The binder covers a patch of a DUF2384 domain-containing protein from an unclassified Pseudomonas, made up of a proline-rich loop near the start of the chain and neighbouring helices with their connecting loops. The binder is a 90-residue helical minibinder.

Target sequence: MAIVAALAEMPRFQPPPPRDGSIWSLLGLPTDVRLLQREIEKGMNHALIERFARISHLAPAQILRSLNLSERTLARRRESGRLQREESDRLVSLLTIYDAALQLFGGNAEAASRWLNSAERALGGQTPVEYLRTELGTREVLALIHRLEHGVFM

Starting design: GDEDDEEEEARLKALALAIVNIFYIFPGQSEETIKAVFKAFGFTEEEYAPLLNIIAYIDAPDATPDQKEDYKLLLYRQILKILRRKFAQR

Backbone model:
Amino acid sequence: MAIVAALAEMPRFQPPPPRDGSIWSLLGLPTDVRLLQREIEKGMNHALIERFARISHLAPAQILRSLNLSERTLARRRESGRLQREESDRLVSLLTIYDAALQLFGGNAEAASRWLNSAERALGGQTPVEYLRTELGTREVLALIHRLEHGVFM
Amino acid sequence: GDEDDEEEEARLKALALAIVNIFYIFPGQSEETIKAVFKAFGFTEEEYAPLLNIIAYIDAPDATPDQKEDYKLLLYRQILKILRRKFAQR
Repeated sequence: MAIVAALAEMPRFQPPPPRDGSIWSLLGLPTDVRLLQREIEKGMNHALIERFARISHLAPAQILRSLNLSERTLARRRESGRLQREESDRLVSLLTIYDAALQLFGGNAEAASRWLNSAERALGGQTPVEYLRTELGTREVLALIHRLEHGVFM
Repeated sequence: GDEDDEEEEARLKALALAIVNIFYIFPGQSEETIKAVFKAFGFTEEEYAPLLNIIAYIDAPDATPDQKEDYKLLLYRQILKILRRKFAQR
């Protein structure tokens, strides 16, 4: 009796409800590879960076570092309206990783952002966002997310 | 029908939640104890082996309360995926 009463009083995990939507749909971007490739080649709208920061809960400075983009350069992109092709390609890579993390946590943007900013043993104690500064690191983070999502943990 | 599918989904969610809450209420258990819990719920070694690593992240001494909650959500989602597969094989 006392044990049952004590268990009833202990805090319990309660999962938040899942949230629908990919980062692509939330930003109004296509998932069709050919359409997305054209957007990259044309240069994506600079406003996507600010919108992504608001949706993702990632700090704007972290996003700019992943894109290798300074505040001064972003100001020039605001004047022209569009990112350069290389910047757009990096943005799509970052969005791909963020979407994978978002889906891993059932659409919970706060959990995805925290995970991306947390030291990971599988990454030698670095954070996923630190790895996202290089193509090799981006590939490794995506592989880690896939392993976590499919139940294979390496 | 649709009503049977909804009832089954609710039952699987309740089962996944119950399993996660065992590890939430009784953290830091030995690997042998964790395996015994999964075996008691009918999981095979192939099914629960990946979950052991998620539980280790939950129990890590340097995990913050927010990190623990995030990995508990991940554990819940992975358990639910496994349960859905087990019943889809019928």

Binder helix 1 lies along the target loop from M10 to P15. Helix 4 runs from that loop across target L104, F105, W115 and L148, which are bordered by charged R114, E120, R121 and E149. Every structure and binding change here is a computer prediction, not an experimental observation.

## Design 1: K72F

Problem: My budget only covers variants with better predicted binding. Does K72F qualify?

Solution: It qualifies; predicted binding goes up. In binder helix 4, both the lysine and the phenylalanine rest against target F13. An uncharged ring probably suits this aromatic neighbour better than a flexible, charged chain. Binder I25 also picks up contact with target R12. This design becomes the current lead.

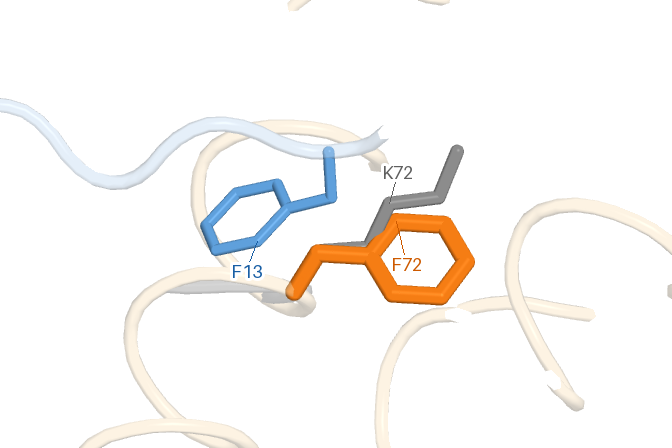
K72F beside target F13, with the old side chain gray, the new one orange and the target blue. In every panel, a dashed line is a polar contact in that particular model; the text counts only contacts that most of the models share.

## Design 2: Y24L

Problem: Does binding get better or worse with Y24L?

Solution: Worse, the model predicts. The tyrosine in helix 1 spans target P11, R12 and F13, whereas leucine misses P11. Nearby, binder N21 and I25 lose packing against the same loop, and contacts gained elsewhere evidently do not compensate. The longer ring seems to cover this loop better, and Y24 stays.

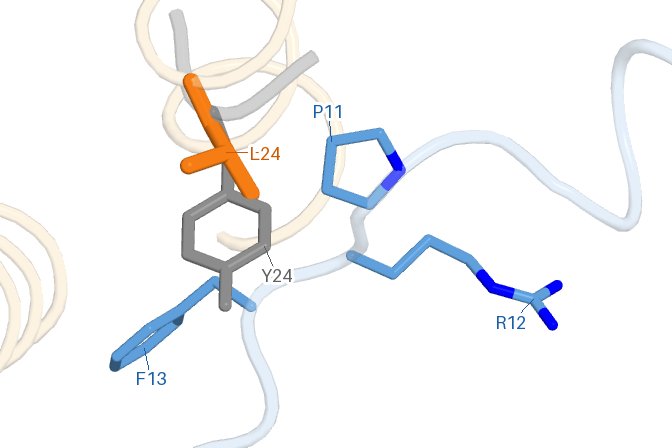
Y24L with target P11, R12 and F13.

## Design 3: Y57R/A60D

Problem: Is Y57R/A60D a predicted improvement over the current lead?

Solution: Yes, an improvement. Position 57 in helix 3 trades packing against target R121 for a salt bridge to target E120. In the following loop, A60 has no lasting contact, but aspartate pairs with R121. Two adjacent target charges now have opposite partners, a plausible source of the gain, though this design cannot divide the credit. Both mutations join the current lead.

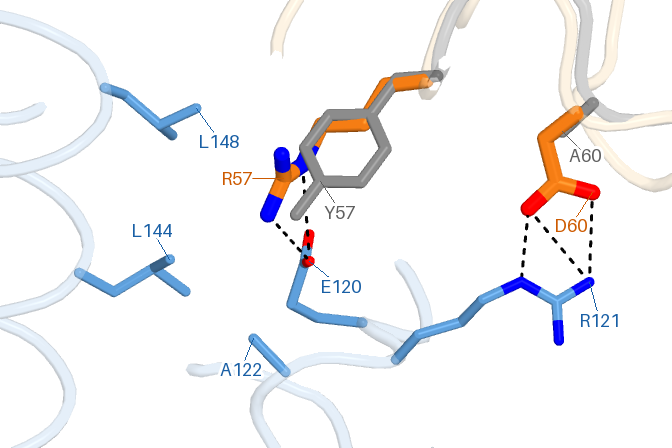
Y57R/A60D with target E120, R121, A122, L144 and L148.

## Design 4: N53D/Y71W

Problem: Does N53D/Y71W lose affinity for the target?

Solution: No, it gains predicted affinity. In helix 4, Y71 packs against target W115 and hydrogen-bonds to it and to target E120; tryptophan keeps only the packing. Position 53 in helix 3 goes from no stable contact to grazing target L148. The broader ring may repay the lost hydrogen bonds, but neither mutation is tested alone. Both are carried forward in the current lead.

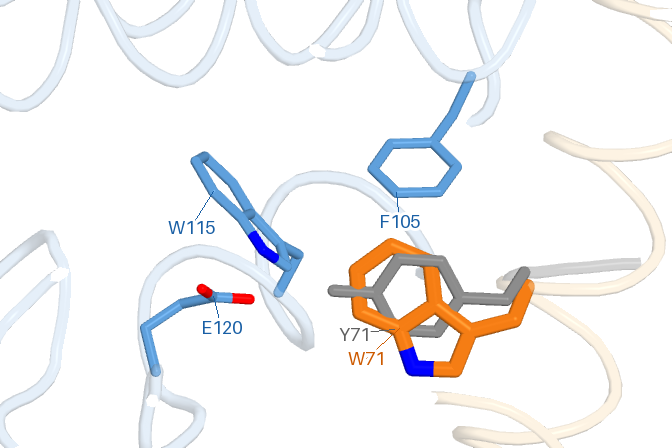
Y71W with target F105, W115 and E120.

## Design 5: N21F

Problem: Does N21F improve complementarity at the interface?

Solution: No, predicted binding worsens sharply. Asparagine in helix 1 nestles against target R12 and F13 and hydrogen-bonds to the F13 backbone. The phenylalanine side chain cannot make that bond and holds no lasting contact, while binder I25 loses R12. The site appears to need a compact polar group, so N21 stays.

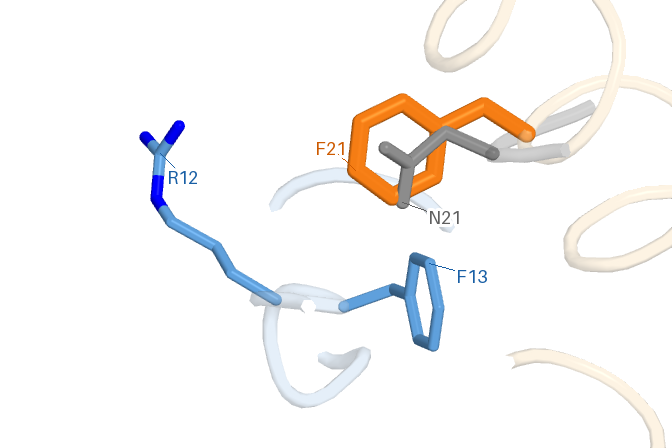
N21F with target R12 and F13.

## Design 6: N21R/L73M

Problem: I can only fund gains in predicted binding. Does N21R/L73M qualify?

Solution: It doesn't; predicted binding goes down. Arginine at 21 keeps the backbone hydrogen bond to target F13, but stops packing on that residue and brings positive charge close to target R12. Methionine at 73, in helix 4, keeps target P16 and F105 but loses F13. Binder I25 also loses target M10 and R12. Repulsion, looser packing or both could be responsible, and the pair is dropped.

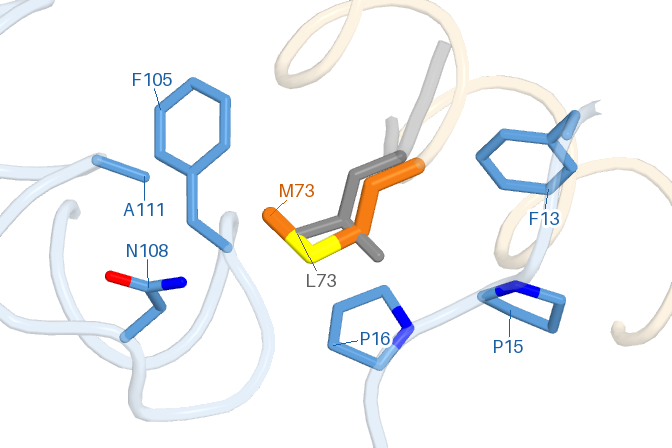
L73M with target F13, P15, P16, F105, N108 and A111.

## Design 7: Y76Q

Problem: Can you tell me whether predicted binding gets worse or better with Y76Q?

Solution: Most likely neither. The tyrosine in helix 4 touches target F13 and P15, glutamine only P15, and binder L73 also loses F13. Several other binder residues surround F13, which may explain the tolerance. The current lead keeps Y76.

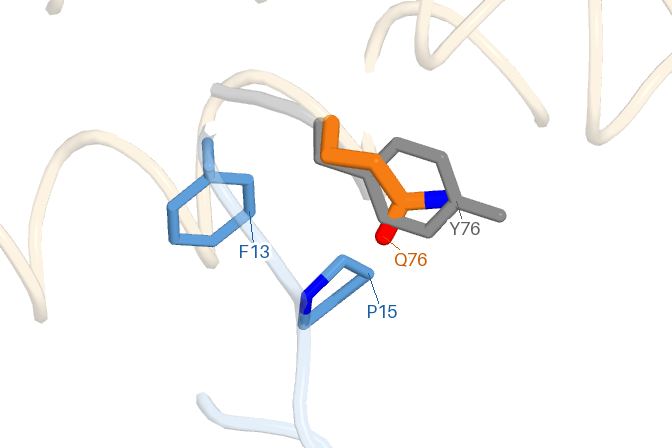
Y76Q with target F13 and P15.

## Design 8: Q78D/K81R

Problem: Is Q78D/K81R expected to improve on the current lead?

Solution: No, it's a predicted step backward. Both helix 4 positions face target E149. Q78 packs against it, while the shorter aspartate only brushes E149 and L148, placing one acid near another. Arginine at 81 keeps lysine's hydrogen bond to the E149 backbone but has packing in place of the salt bridge. Poorer charge pairing is a likely cause, and neither mutation is kept.

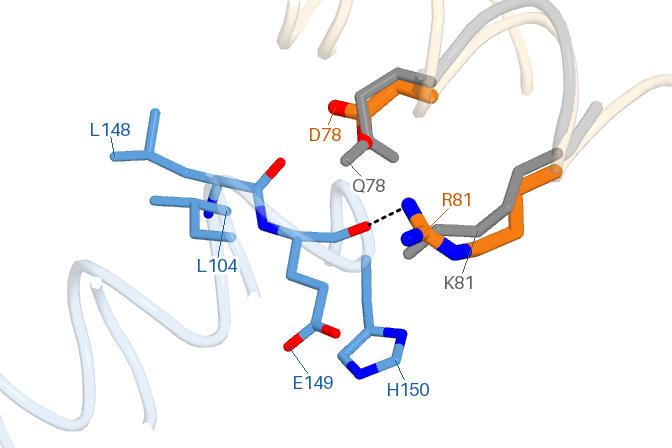
Q78D/K81R with target L104, L148, E149 and H150.

## Design 9: A56V

Problem: Does A56V lose affinity?

Solution: No, predicted affinity is preserved. Neither alanine nor valine at this helix 3 position holds a contact with the target, so the extra bulk apparently has little to offer. The salt bridge between binder K81 and target E149 disappears without evident cost. A56 stays.

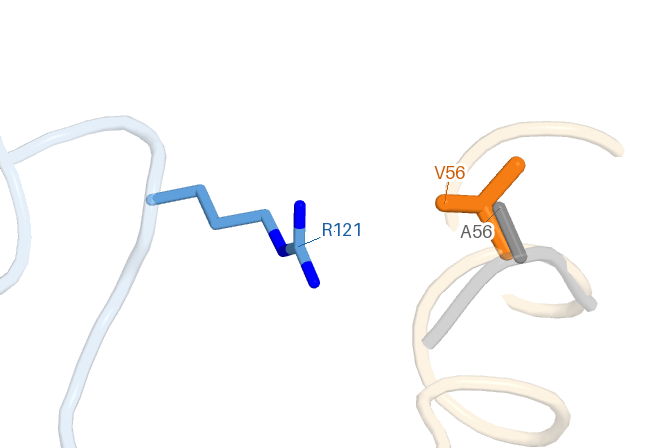
A56V with target R121.

## Design 10: L74Y/K81Y

Problem: Does L74Y/K81Y make for a better fit at the interface?

Solution: No, modelled binding worsens. L74 in helix 4 sits against target L104 and L148. Tyrosine reaches further, adding target F105 and hydrogen bonds to W115 and E120, while Y81 abandons target E149 for R147. The binder shifts: R57 and D60 lose their salt bridges, and D53 takes over target R121. The added contacts seem not to repay the disturbed arrangement, and the pair is rejected.

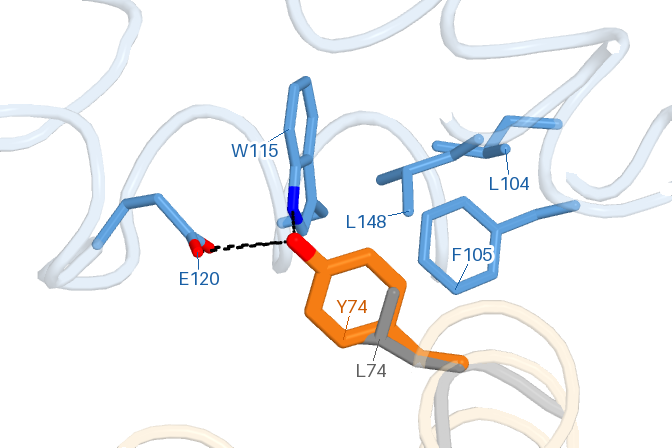
L74Y with target L104, F105, W115, E120 and L148, the old binder laid onto the new pose.

## Design 11: F26L/D66N

Problem: With money only for predicted gains in binding, does F26L/D66N qualify?

Solution: It doesn't; predicted binding is flat. F26, in a binder loop, only skims target L7, and leucine makes no stable contact. In helix 4, both aspartate and asparagine at 66 lie against target R114 without a salt bridge, so the charge may matter little. Binder D70 loses its packing on target F105. The current lead is unchanged.

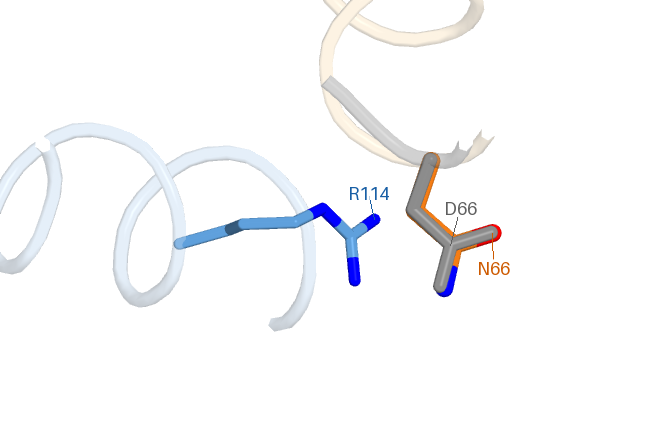
D66N with target R114.

## Design 12: F72H

Problem: Is binding predicted to get worse or better with F72H?

Solution: Most likely neither. Histidine lies against target F13 just as phenylalanine does. Taken with the earlier lysine, this suggests that a flat, largely uncharged ring suits the position even when it is somewhat polar. F72 stays.

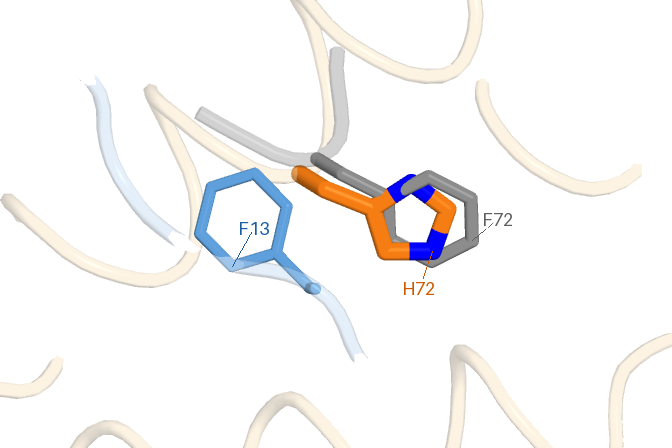
F72H with target F13.

## Design 13: R77W/K81Y

Problem: Does R77W/K81Y beat the current lead?

Solution: No, the prediction is a step backward. R77 in helix 4 hydrogen-bonds to the backbone of target Q103 and L104 and packs against F105 and G106. Tryptophan keeps only G106 and adds P18. Tyrosine at 81 exchanges the hydrogen bond and salt bridge to target E149 for packing on H150. New packing, here and elsewhere, probably cannot replace those polar links, though either mutation could be at fault. Both are discarded.

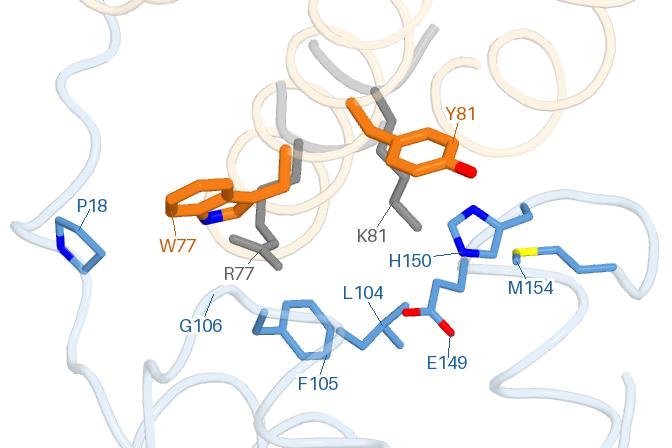
R77W/K81Y with target P18, L104, F105, G106, E149, H150 and M154.

## Design 14: E46R/R57L

Problem: Does E46R/R57L give up affinity for the target?

Solution: Yes, predicted affinity is lost. Position 46 in helix 3 has no lasting target contact with either charge. Leucine at 57 loses the salt bridge to target E120 and finds nothing in its place. That is the likelier cause, but the pair alone cannot establish it. Neither mutation is kept.

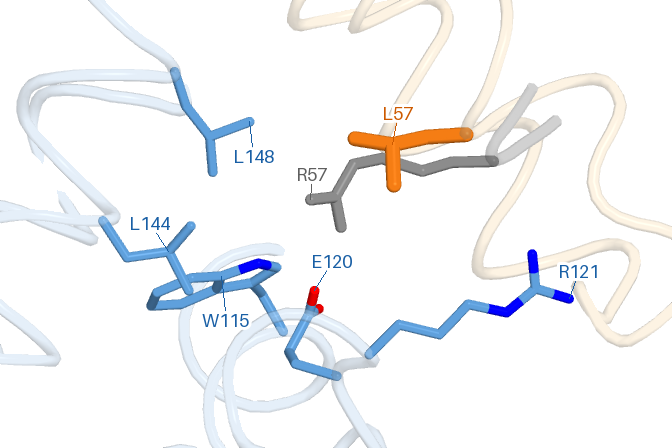
R57L with target W115, E120, R121, L144 and L148.

## Design 15: F26Y

Problem: Does F26Y improve complementarity with the target?

Solution: No, computed binding is essentially unchanged. Tyrosine loses the faint contact that phenylalanine makes with target L7. As with leucine earlier, this binder loop position looks peripheral, and F26 stays.

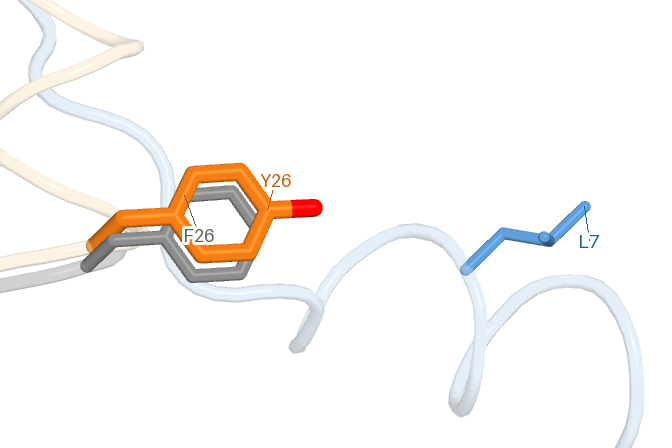
F26Y with target L7.

## Design 16: L17M

Problem: Only better predicted binders fit my budget. Does L17M qualify?

Solution: It doesn't; predicted binding is flat. Leucine in helix 1 touches target F13 and P15, and methionine only P15. Binder L73 also loses F13, and D70 loses target F105. The contacts do not explain why these losses cost so little. L17 stays.

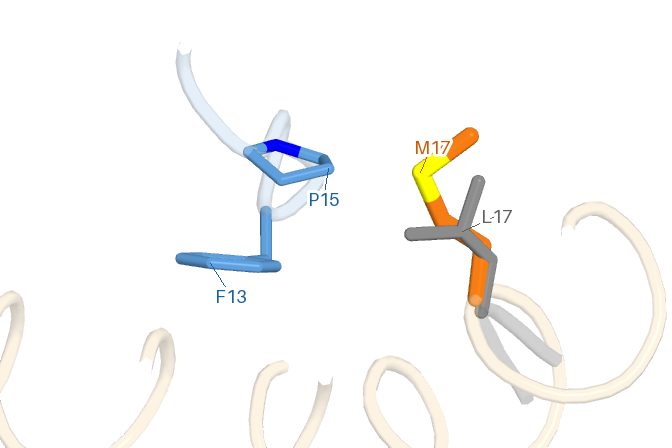
L17M with target F13 and P15.

## Design 17: R57L

Problem: Does predicted binding get worse or better with R57L alone?

Solution: Worse, most likely. The salt bridge to target E120 again vanishes and leucine makes no stable contact, while binder Q67 and D70 lose packing on target R114 and F105. R57L thus lowers predicted binding without E46R, supporting the inference that arginine's charge and reach matter here. R57 stays.

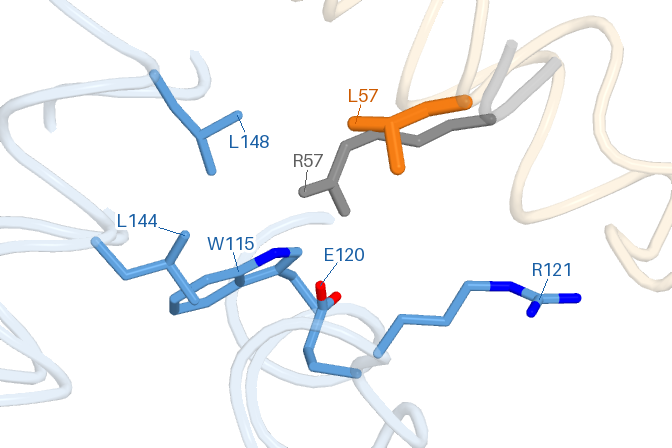
R57L with target W115, E120, R121, L144 and L148.

## What the target wants

The best design overall is Design 4, which carries N53D/Y57R/A60D/Y71W/K72F and is predicted to bind far better than the start, with a confidently modelled interface.

Final design: GDEDDEEEEARLKALALAIVNIFYIFPGQSEETIKAVFKAFGFTEEEYAPLLDIIARIDDPDATPDQKEDWFLLLYRQILKILRRKFAQR

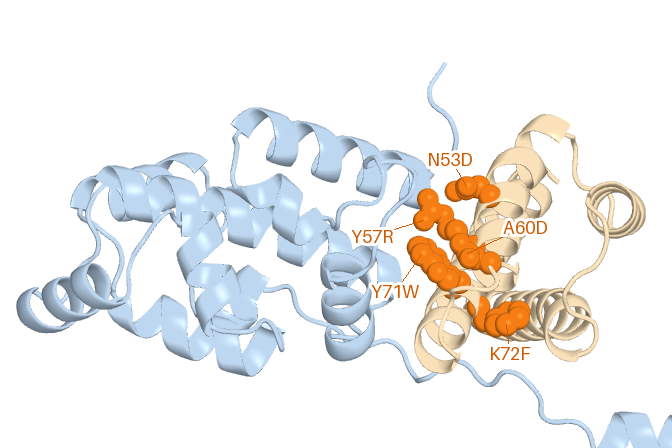
The whole final complex, with the target pale blue, the binder pale orange and side chains that differ from the start as orange spheres.

Along the target loop around F13, the predictions favor a small polar residue at binder position 21 to hydrogen-bond to the backbone, tyrosine over leucine at 24, and a ring at 72. Phenylalanine at 21 is the most damaging change seen.

At the target's charged edge, they favor arginine at binder position 57 for E120, alongside aspartate at 60 for R121. On helix 4, they favor tryptophan at 71 against target W115, leucine at 73 and 74 for the hydrophobic patch, arginine at 77 for the Q103 and L104 backbone, and Q78 and K81 beside target E149. The support for binder positions 60, 71, 73, 74, 77, 78 and 81 comes only from paired mutations.

The predictions argue against replacing polar links with hydrophobic bulk, placing like charges near target R12 or E149, and adding contacts at the price of shifting the binder. Binder positions 17, 26, 56, 66 and 76 tolerate the substitutions tried, but offer no predicted gain.